Researcher: The target is an archaeal bis(5'-nucleosyl)-tetraphosphatase (asymmetrical), possibly one domain of it: MVDERSAGAVVFIMSSNGSGKPEYLLLHYTAGHWDFPKGNIEAGETEKEAAAREIREETGIADVEFVEGFRQIISYRYRKARRLVNKEVVLFLARTKTRDVTISHEHIGFAWKDYDEAMKQLTYKNAKSLLEAAAQFMMKKEKQQAA

The starting design is a 71-residue minibinder: QILTEEEKEEIRDILNRYAESGDLILKDLSFTDLGVSQHTEITIITKKGKEVHFMLDSFTEEDLKEVLAEN

Predicted starting complex, target first:
């Protein structure tokens, strides 16, 4: 049974220096870890509506475009009060043209990082695996379009 | 909520004992120090073949027993 559901995204921006390489948005949470923007799905929201709302609330970014076909689920158990909670996080892949970030009170910082630096910065293995999946998905989609 | 080395070893001992008895397969155990807190990541495979992930600041044998009984 899933006790909690959240939605979020790997948010990326294409480099303006002409390299064409994506940079990924990482948030530094007050608890000390680096992760992607995400939050609880509210009543009546679709998964993408929740992801877009959480990105806007946590970063100020309001121009995300979700990449079609990317939807990943991370599931894990964590402790809330005295019980284990089974949490499911639905994560999309979202493009933005907005580099300016205004973090919320839940965060102490942010960074735009290329793939290699983001892999070093992310705290948890599940977030690193998600980034790997997102990067592979974008590469596969580029090959399909070039064909 | 930083775990001592003794507390980390207790978690390893619990997981290894259950793996040696065949009650689970231990795929991953890692401890991440965040400065003011610590996060423990655990991935197991149950006898029924279910993969279960934990992301906890502490982990007890009771936690493991509860998950194994349900999965």
């Amino acid at each position: 049974m899933v006790d909690e559901r959240s939605a979020g995204a790997v948010v990326f921006i294409m480099s303006s220096n002409g390299s064409g390489k994506p940079e990924y948005l990482l948030l530094h949470y007050t608890a000390g870890h680096w992760d992607f923007p995400k939050g609880n799905i509210e009543a009546g929201e679709t998964e993408k509506e929740a992801a877009a709302r959480e990105i806007r609330e946590e970063t100020g970014i309001a121009d995300v475009e979700f990449v079609e076909g990317f939807r990943q689920i991370i599931s894990y158990r964590y402790r809330k009060a005295r019980r284990l909670v089974n949490k499911e996080v639905v994560l999309f892949l979202a493009r933005t043209k907005t580099r300016d970030v205004t973090i919320s009170h839940e965060h102490i910082g942010f960074a735009w990082k290329d793939y290699d630096e983001a892999m070093k910065q992310l705290t948890y293995k599940n977030a690193k695996s998600l980034l790997e999946a997102a990067a592979q998905f974008m590469m596969k989609k580029e090959k399909q379009q070039a064909a | 909520q930083i775990l001592t080395e003794e507390e980390k070893e207790e978690i390893r001992d619990i997981l290894n004992r259950y793996a040696e008895s065949g009650d689970l397969i231990l795929k991953d155990l890692s401890f991440t120090d965040l400065g003011v807190s610590q996060h423990t990541e655990i991935t197991i495979i149950t006898k029924k073949g279910k993969e279960v992930h934990f992301m906890l600041d502490s982990f007890t044998e009771e936690d493991l027993k509860e998950v194994l009984a349900e999965n």

Where does it sit?

Modeller: The binder's third strand pairs with the target strand carrying Y76, R77, Y78 and R79, with backbone hydrogen bonds from binder H53 and M55 to R77. The site also takes in target L84, residues T30 to H33, and T123 to N126, where binder D28 forms a salt bridge with K125. All structures and outcomes here are predictions, with no measured affinities behind them.

Researcher: What does S58D+D63M do?

Modeller: Predicted binding is reduced, so the starting design remains the parent. Binder D63, in the second helix, gives up its salt bridge with target R79, and methionine packs against R79 and L84 instead. Loop residue D58 makes a replacement bridge, but binder L56 loses L84. The charge may be better placed on the helix.

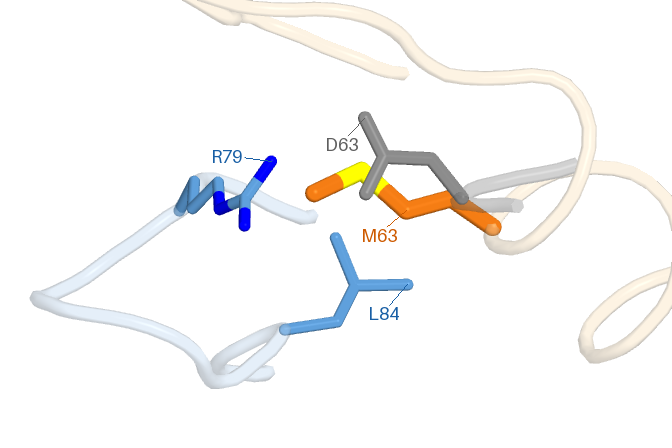
D63M beside target R79 and L84, with the old side chain gray, the new one orange and target residues blue. Dashes in these pictures mark polar contacts in a single prediction; the text counts only contacts that most of the models share.

Researcher: And T32I+M55Q?

Modeller: The modelled interaction gets stronger, and this becomes the parent. In the binder's first strand, T32 only grazes target T123, whereas the larger, nonpolar isoleucine packs against T123 and Y124. Q55 keeps methionine's backbone pairing and its contact with target Y76 and Y124, while its amide adds a hydrogen bond to N126. Either could outweigh binder L56 slipping off R79 and L84.

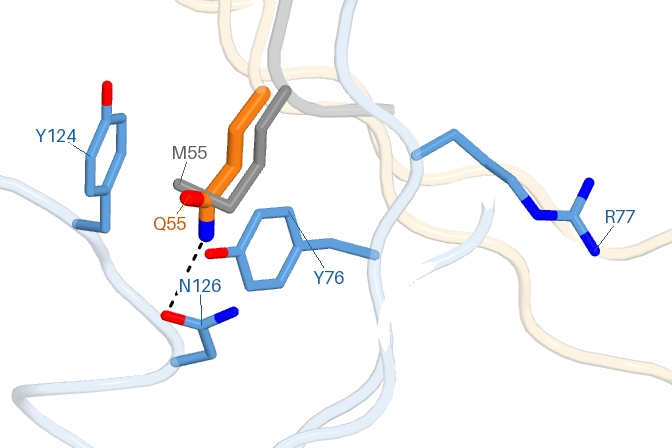
M55Q with target Y76, R77, Y124 and N126.

Researcher: How does L34A+F54K fare?

Modeller: It is far less likely to bind, by the model, and no reliable pose emerges. In the parent, loop residue L34 rests against target G32 and H33, and third-strand F54 against R77. Alanine probably leaves a gap, and lysine would bring a positive charge near that arginine.

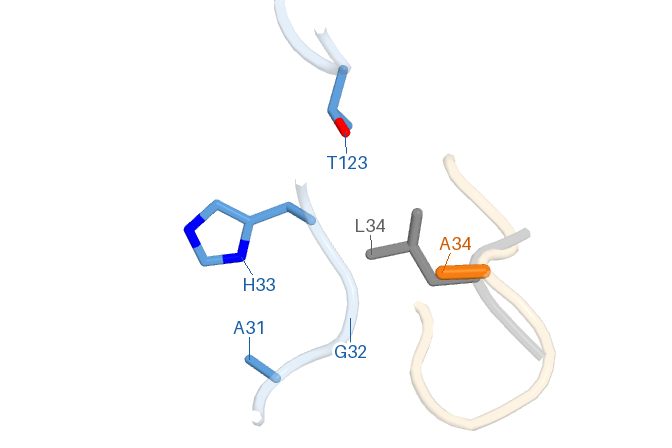
L34A laid onto the parent's pose, with target A31, G32, H33 and T123.

Researcher: What about S37V+V52Y+V67D?

Modeller: These are expected to reduce affinity. Valine lacks the hydroxyl of binder S37, and that loop's hydrogen bond to the backbone of target A31 disappears. Y52 lies against target R77 as valine does, and D67 in the second helix gains a salt bridge to it. That seems insufficient when binder Q55 also loses N126 and E41 stops packing on K125.

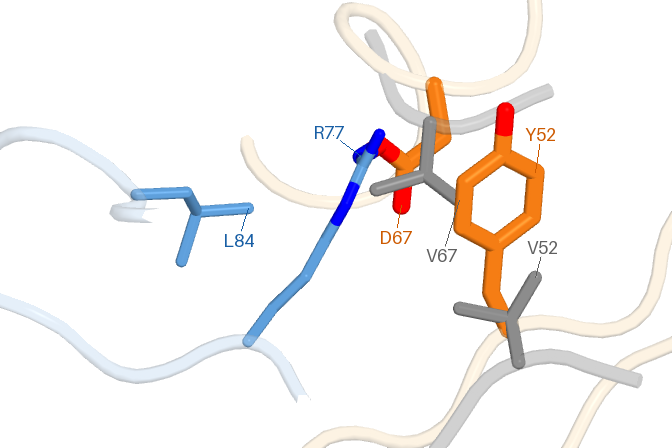
V67D and V52Y near target R77 and L84.

Researcher: What happens with E41D+V67A?

Modeller: The modelled interaction gets weaker. Binder E41, in the second strand, lies against target Y124 and K125 and hydrogen-bonds to the K125 backbone. Aspartate has the same charge but is a carbon shorter and hardly reaches either, suggesting that length matters. Position 67 has little contact before or after, and the bond from binder Q55 to N126 is lost.

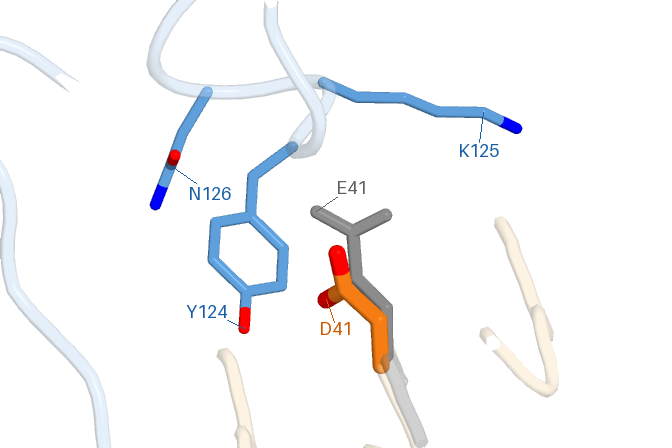
E41D with target Y124, K125 and N126.

Researcher: And V52I+L56E?

Modeller: Predicted binding is reduced. Binder I52 meets target R77 just as valine does. L56, on the same strand, only brushes target R77, Y78, R79 and L84 in this parent, while glutamate packs against Y78 without forming a salt bridge. An unpaired charge there may be costly, though the contacts do not settle it.

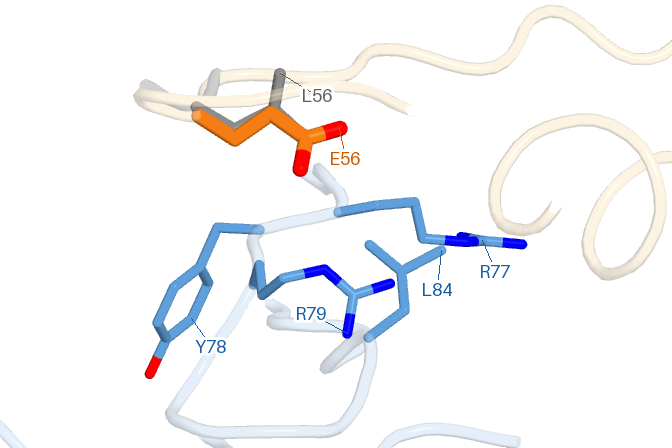
L56E among target R77, Y78, R79 and L84.

Researcher: What comes of I32Q+F54L+D57Y?

Modeller: The modelled interaction gets much weaker. Polar Q32 gives up isoleucine's packing on target T123 and Y124. Binder L54 still meets R77, but without a flat ring to lay against the arginine. Loop residue 57 swaps a faint contact with target R79 for one with A31, and Q55 loses N126. Several losses may be adding up.

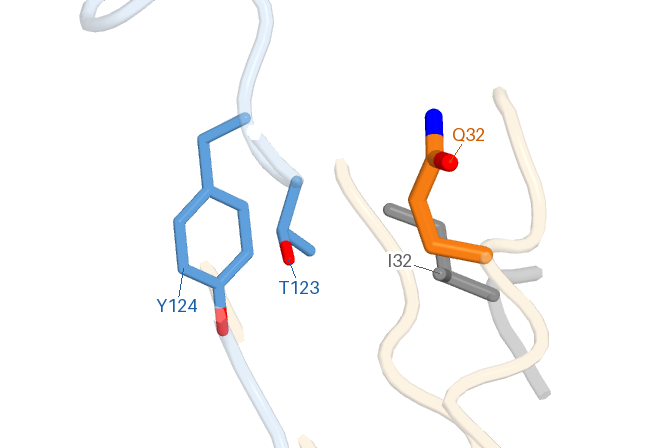
I32Q beside target T123 and Y124.

Researcher: How about E41F+F54W?

Modeller: A large drop in affinity is expected, and the binder cannot be placed with confidence. Phenylalanine cannot make binder E41's hydrogen bond to the target K125 backbone, and tryptophan may be too bulky where F54 meets R77. With no dependable structure, both explanations are tentative.

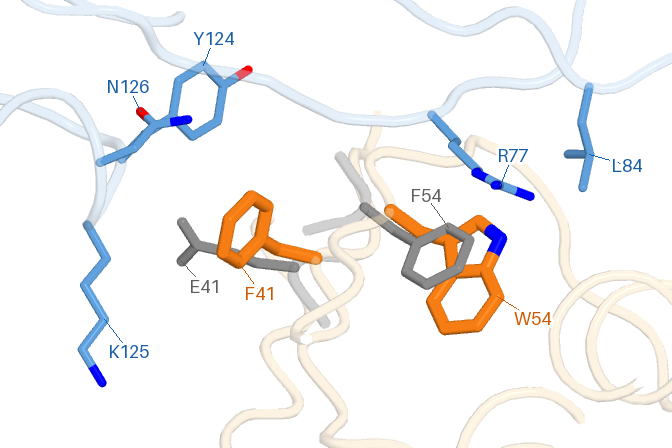
E41F and F54W with target R77, L84, Y124, K125 and N126.

Researcher: And F54Y+F59H+V67A?

Modeller: By the model, this variant is much less likely to bind. Binder Y54 keeps its packing on target R77 and adds a hydrogen bond, A67 settles against L84, and loop residue 59 loses only a glancing contact with R79. The contacts do not explain the drop; shrinking two nonpolar side chains might disturb the binder's own fold.

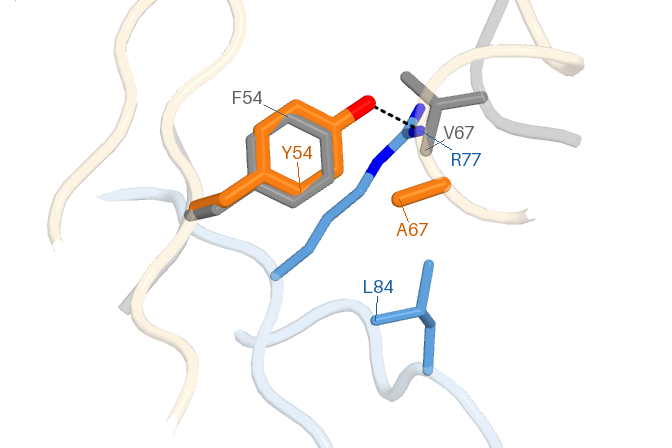
F54Y and V67A near target R77 and L84.

Researcher: What does S37R+H53N+D57P do?

Modeller: Predicted binding is improved, making this the new parent. Binder N53 retains histidine's contact with target Y76 and backbone pairing with R77, and adds a hydrogen bond to N126, which Q55 also engages. R37 packs against target A31 in place of serine's hydrogen bond. P57 makes no lasting contact but may stiffen its loop, and neighbouring L56 regains R79 and L84. No mutation can be credited alone.

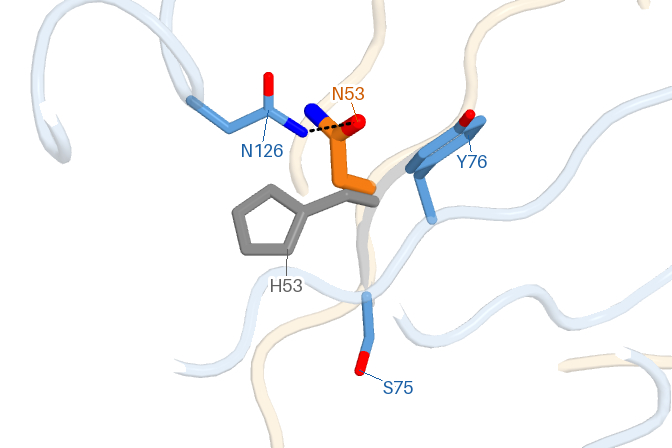
H53N with target S75, Y76 and N126.

Researcher: What about E9Q+S30K+Q38E?

Modeller: The variant is less likely to bind, by the model. None of these binder positions, in the first helix and first two strands, holds a steady target contact before or after. However, binder D28 loses its packing and salt bridge with target K125. Nearby K30 might compete for that aspartate.

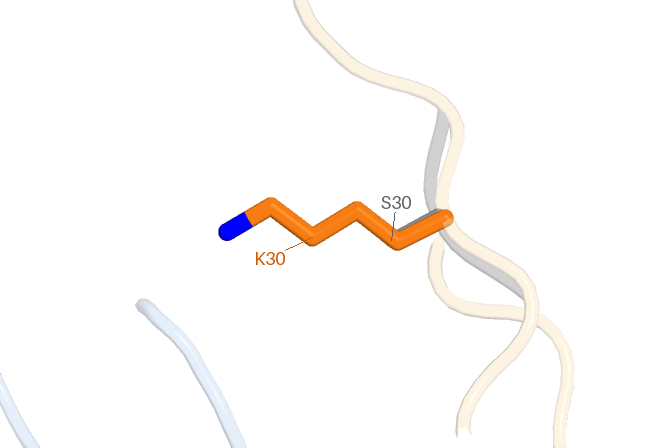
S30K, with no target residue close enough to be drawn.

Researcher: And V36K+T40V+K48S?

Modeller: These are expected to enhance affinity, and they are carried forward. Binder positions 36 and 48 lie in loops and 40 in the second strand, all without steady target contact, so the effect is presumably indirect. Valine suits strands and may steady the sheet. Elsewhere, binder E70 gains a salt bridge with target R77, although K50 brings a like charge close to it.

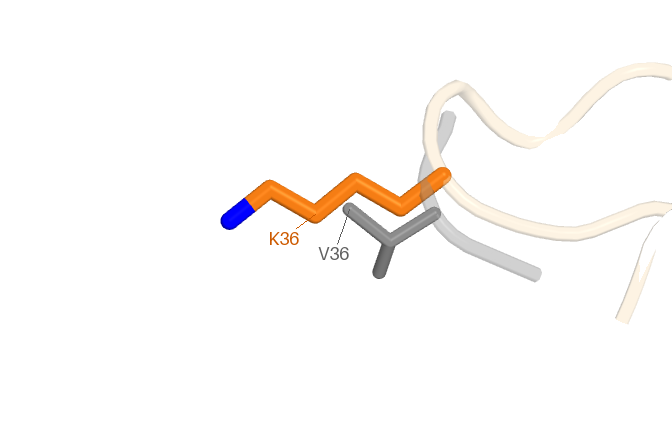
V36K, with no target residue near enough to show.

Researcher: How does I2F+E7Q+E9Q fare?

Modeller: Predicted binding is essentially unchanged, and the parent stays. These positions in the binder's opening loop and first helix make no sustained target contact in either form, which probably explains why an added ring and two lost charges matter little.

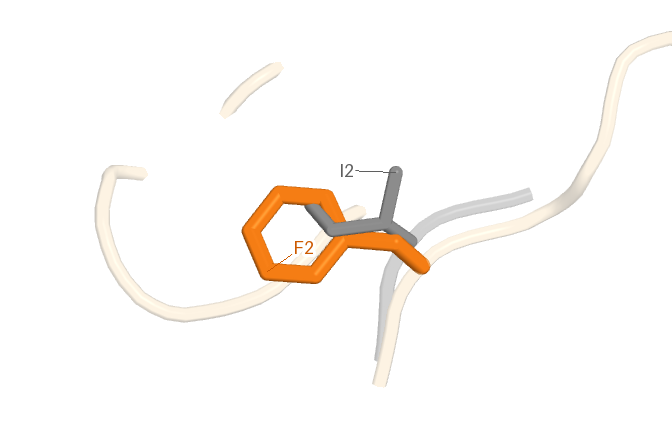
I2F, with no target residue in drawing range.

Researcher: What happens with E41Y+L56R?

Modeller: Predicted binding is sharply reduced, leaving no trustworthy pose. Tyrosine replaces the binder glutamate that bonds to the target K125 backbone. L56, packed against target Y78, R79 and L84 in the parent, becomes a positive residue beside R79. Crowding and repulsion are both plausible.

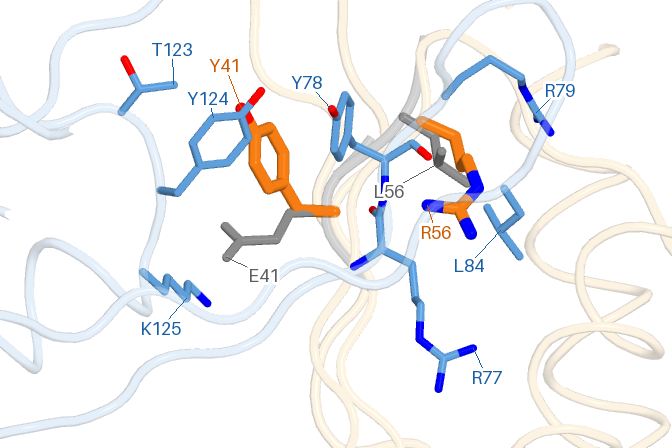
E41Y and L56R laid onto the parent's pose, with target R77, Y78, R79, L84, T123, Y124 and K125.

Researcher: And L64I+E66I?

Modeller: The modelled interaction stays about the same, so the parent is kept. Both lie in the binder's second helix. Position 64 stays clear of the target, and I66 packs against target L84 as glutamate does, so that contact apparently needs no charge.

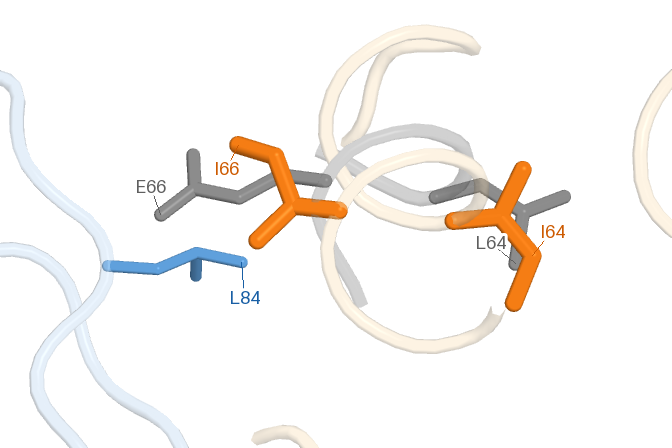
E66I and L64I with target L84.

Researcher: What about E41N+V52I?

Modeller: This pair is expected to reduce affinity. Binder N41 still meets target Y124, but loses the packing and backbone hydrogen bond at K125, again suggesting too short a reach. I52 keeps its contact with R77, while binder E66 comes away from L84.

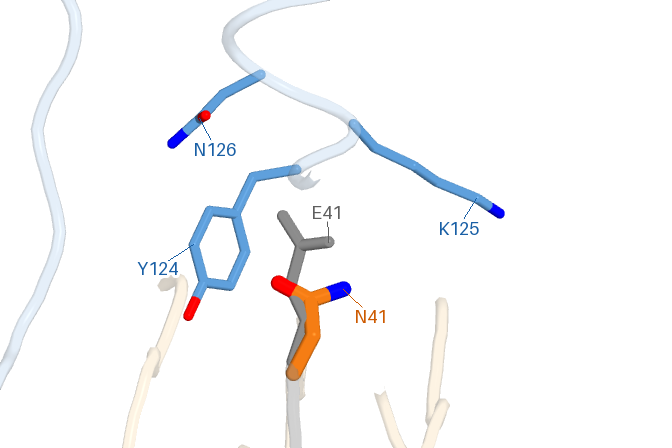
E41N with target Y124, K125 and N126.

Researcher: Which design is best overall?

Modeller: The one combining T32I+M55Q, S37R+H53N+D57P and V36K+T40V+K48S. It has a confidently modelled interface and is far more likely to bind than the start, by the model: QILTEEEKEEIRDILNRYAESGDLILKDLSFIDLGKRQHVEITIITKSGKEVNFQLPSFTEEDLKEVLAEN

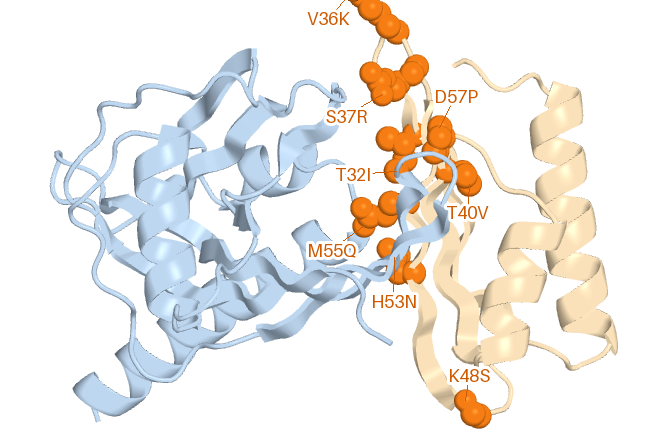
The final complex, target pale blue and binder pale orange, with side chains that differ from the start as orange spheres.

Researcher: What does this target want from a binder?

Modeller: The predictions favor a strand paired with target R77, with amides at binder positions 53 and 55 that pack against Y76 and hydrogen-bond to N126. They favor nonpolar side chains at I32 against target T123 and Y124, L34 against G32 and H33, F54 against R77, and L56 against Y78, R79 and L84. Binder E41 supplies a long, polar reach to the K125 backbone, and R37 both packs and hydrogen-bonds at target A31 in the final model. Around these, binder D28, D63 and E70 pair with target K125, R79 and R77, respectively.

The predictions argue against shorter or aromatic residues at binder position 41, replacing F54, putting a charge at 56, or giving up existing salt bridges. Since mutations always come in groups, these preferences are inferences, and an extra hydrogen bond or salt bridge does not by itself ensure better predicted binding.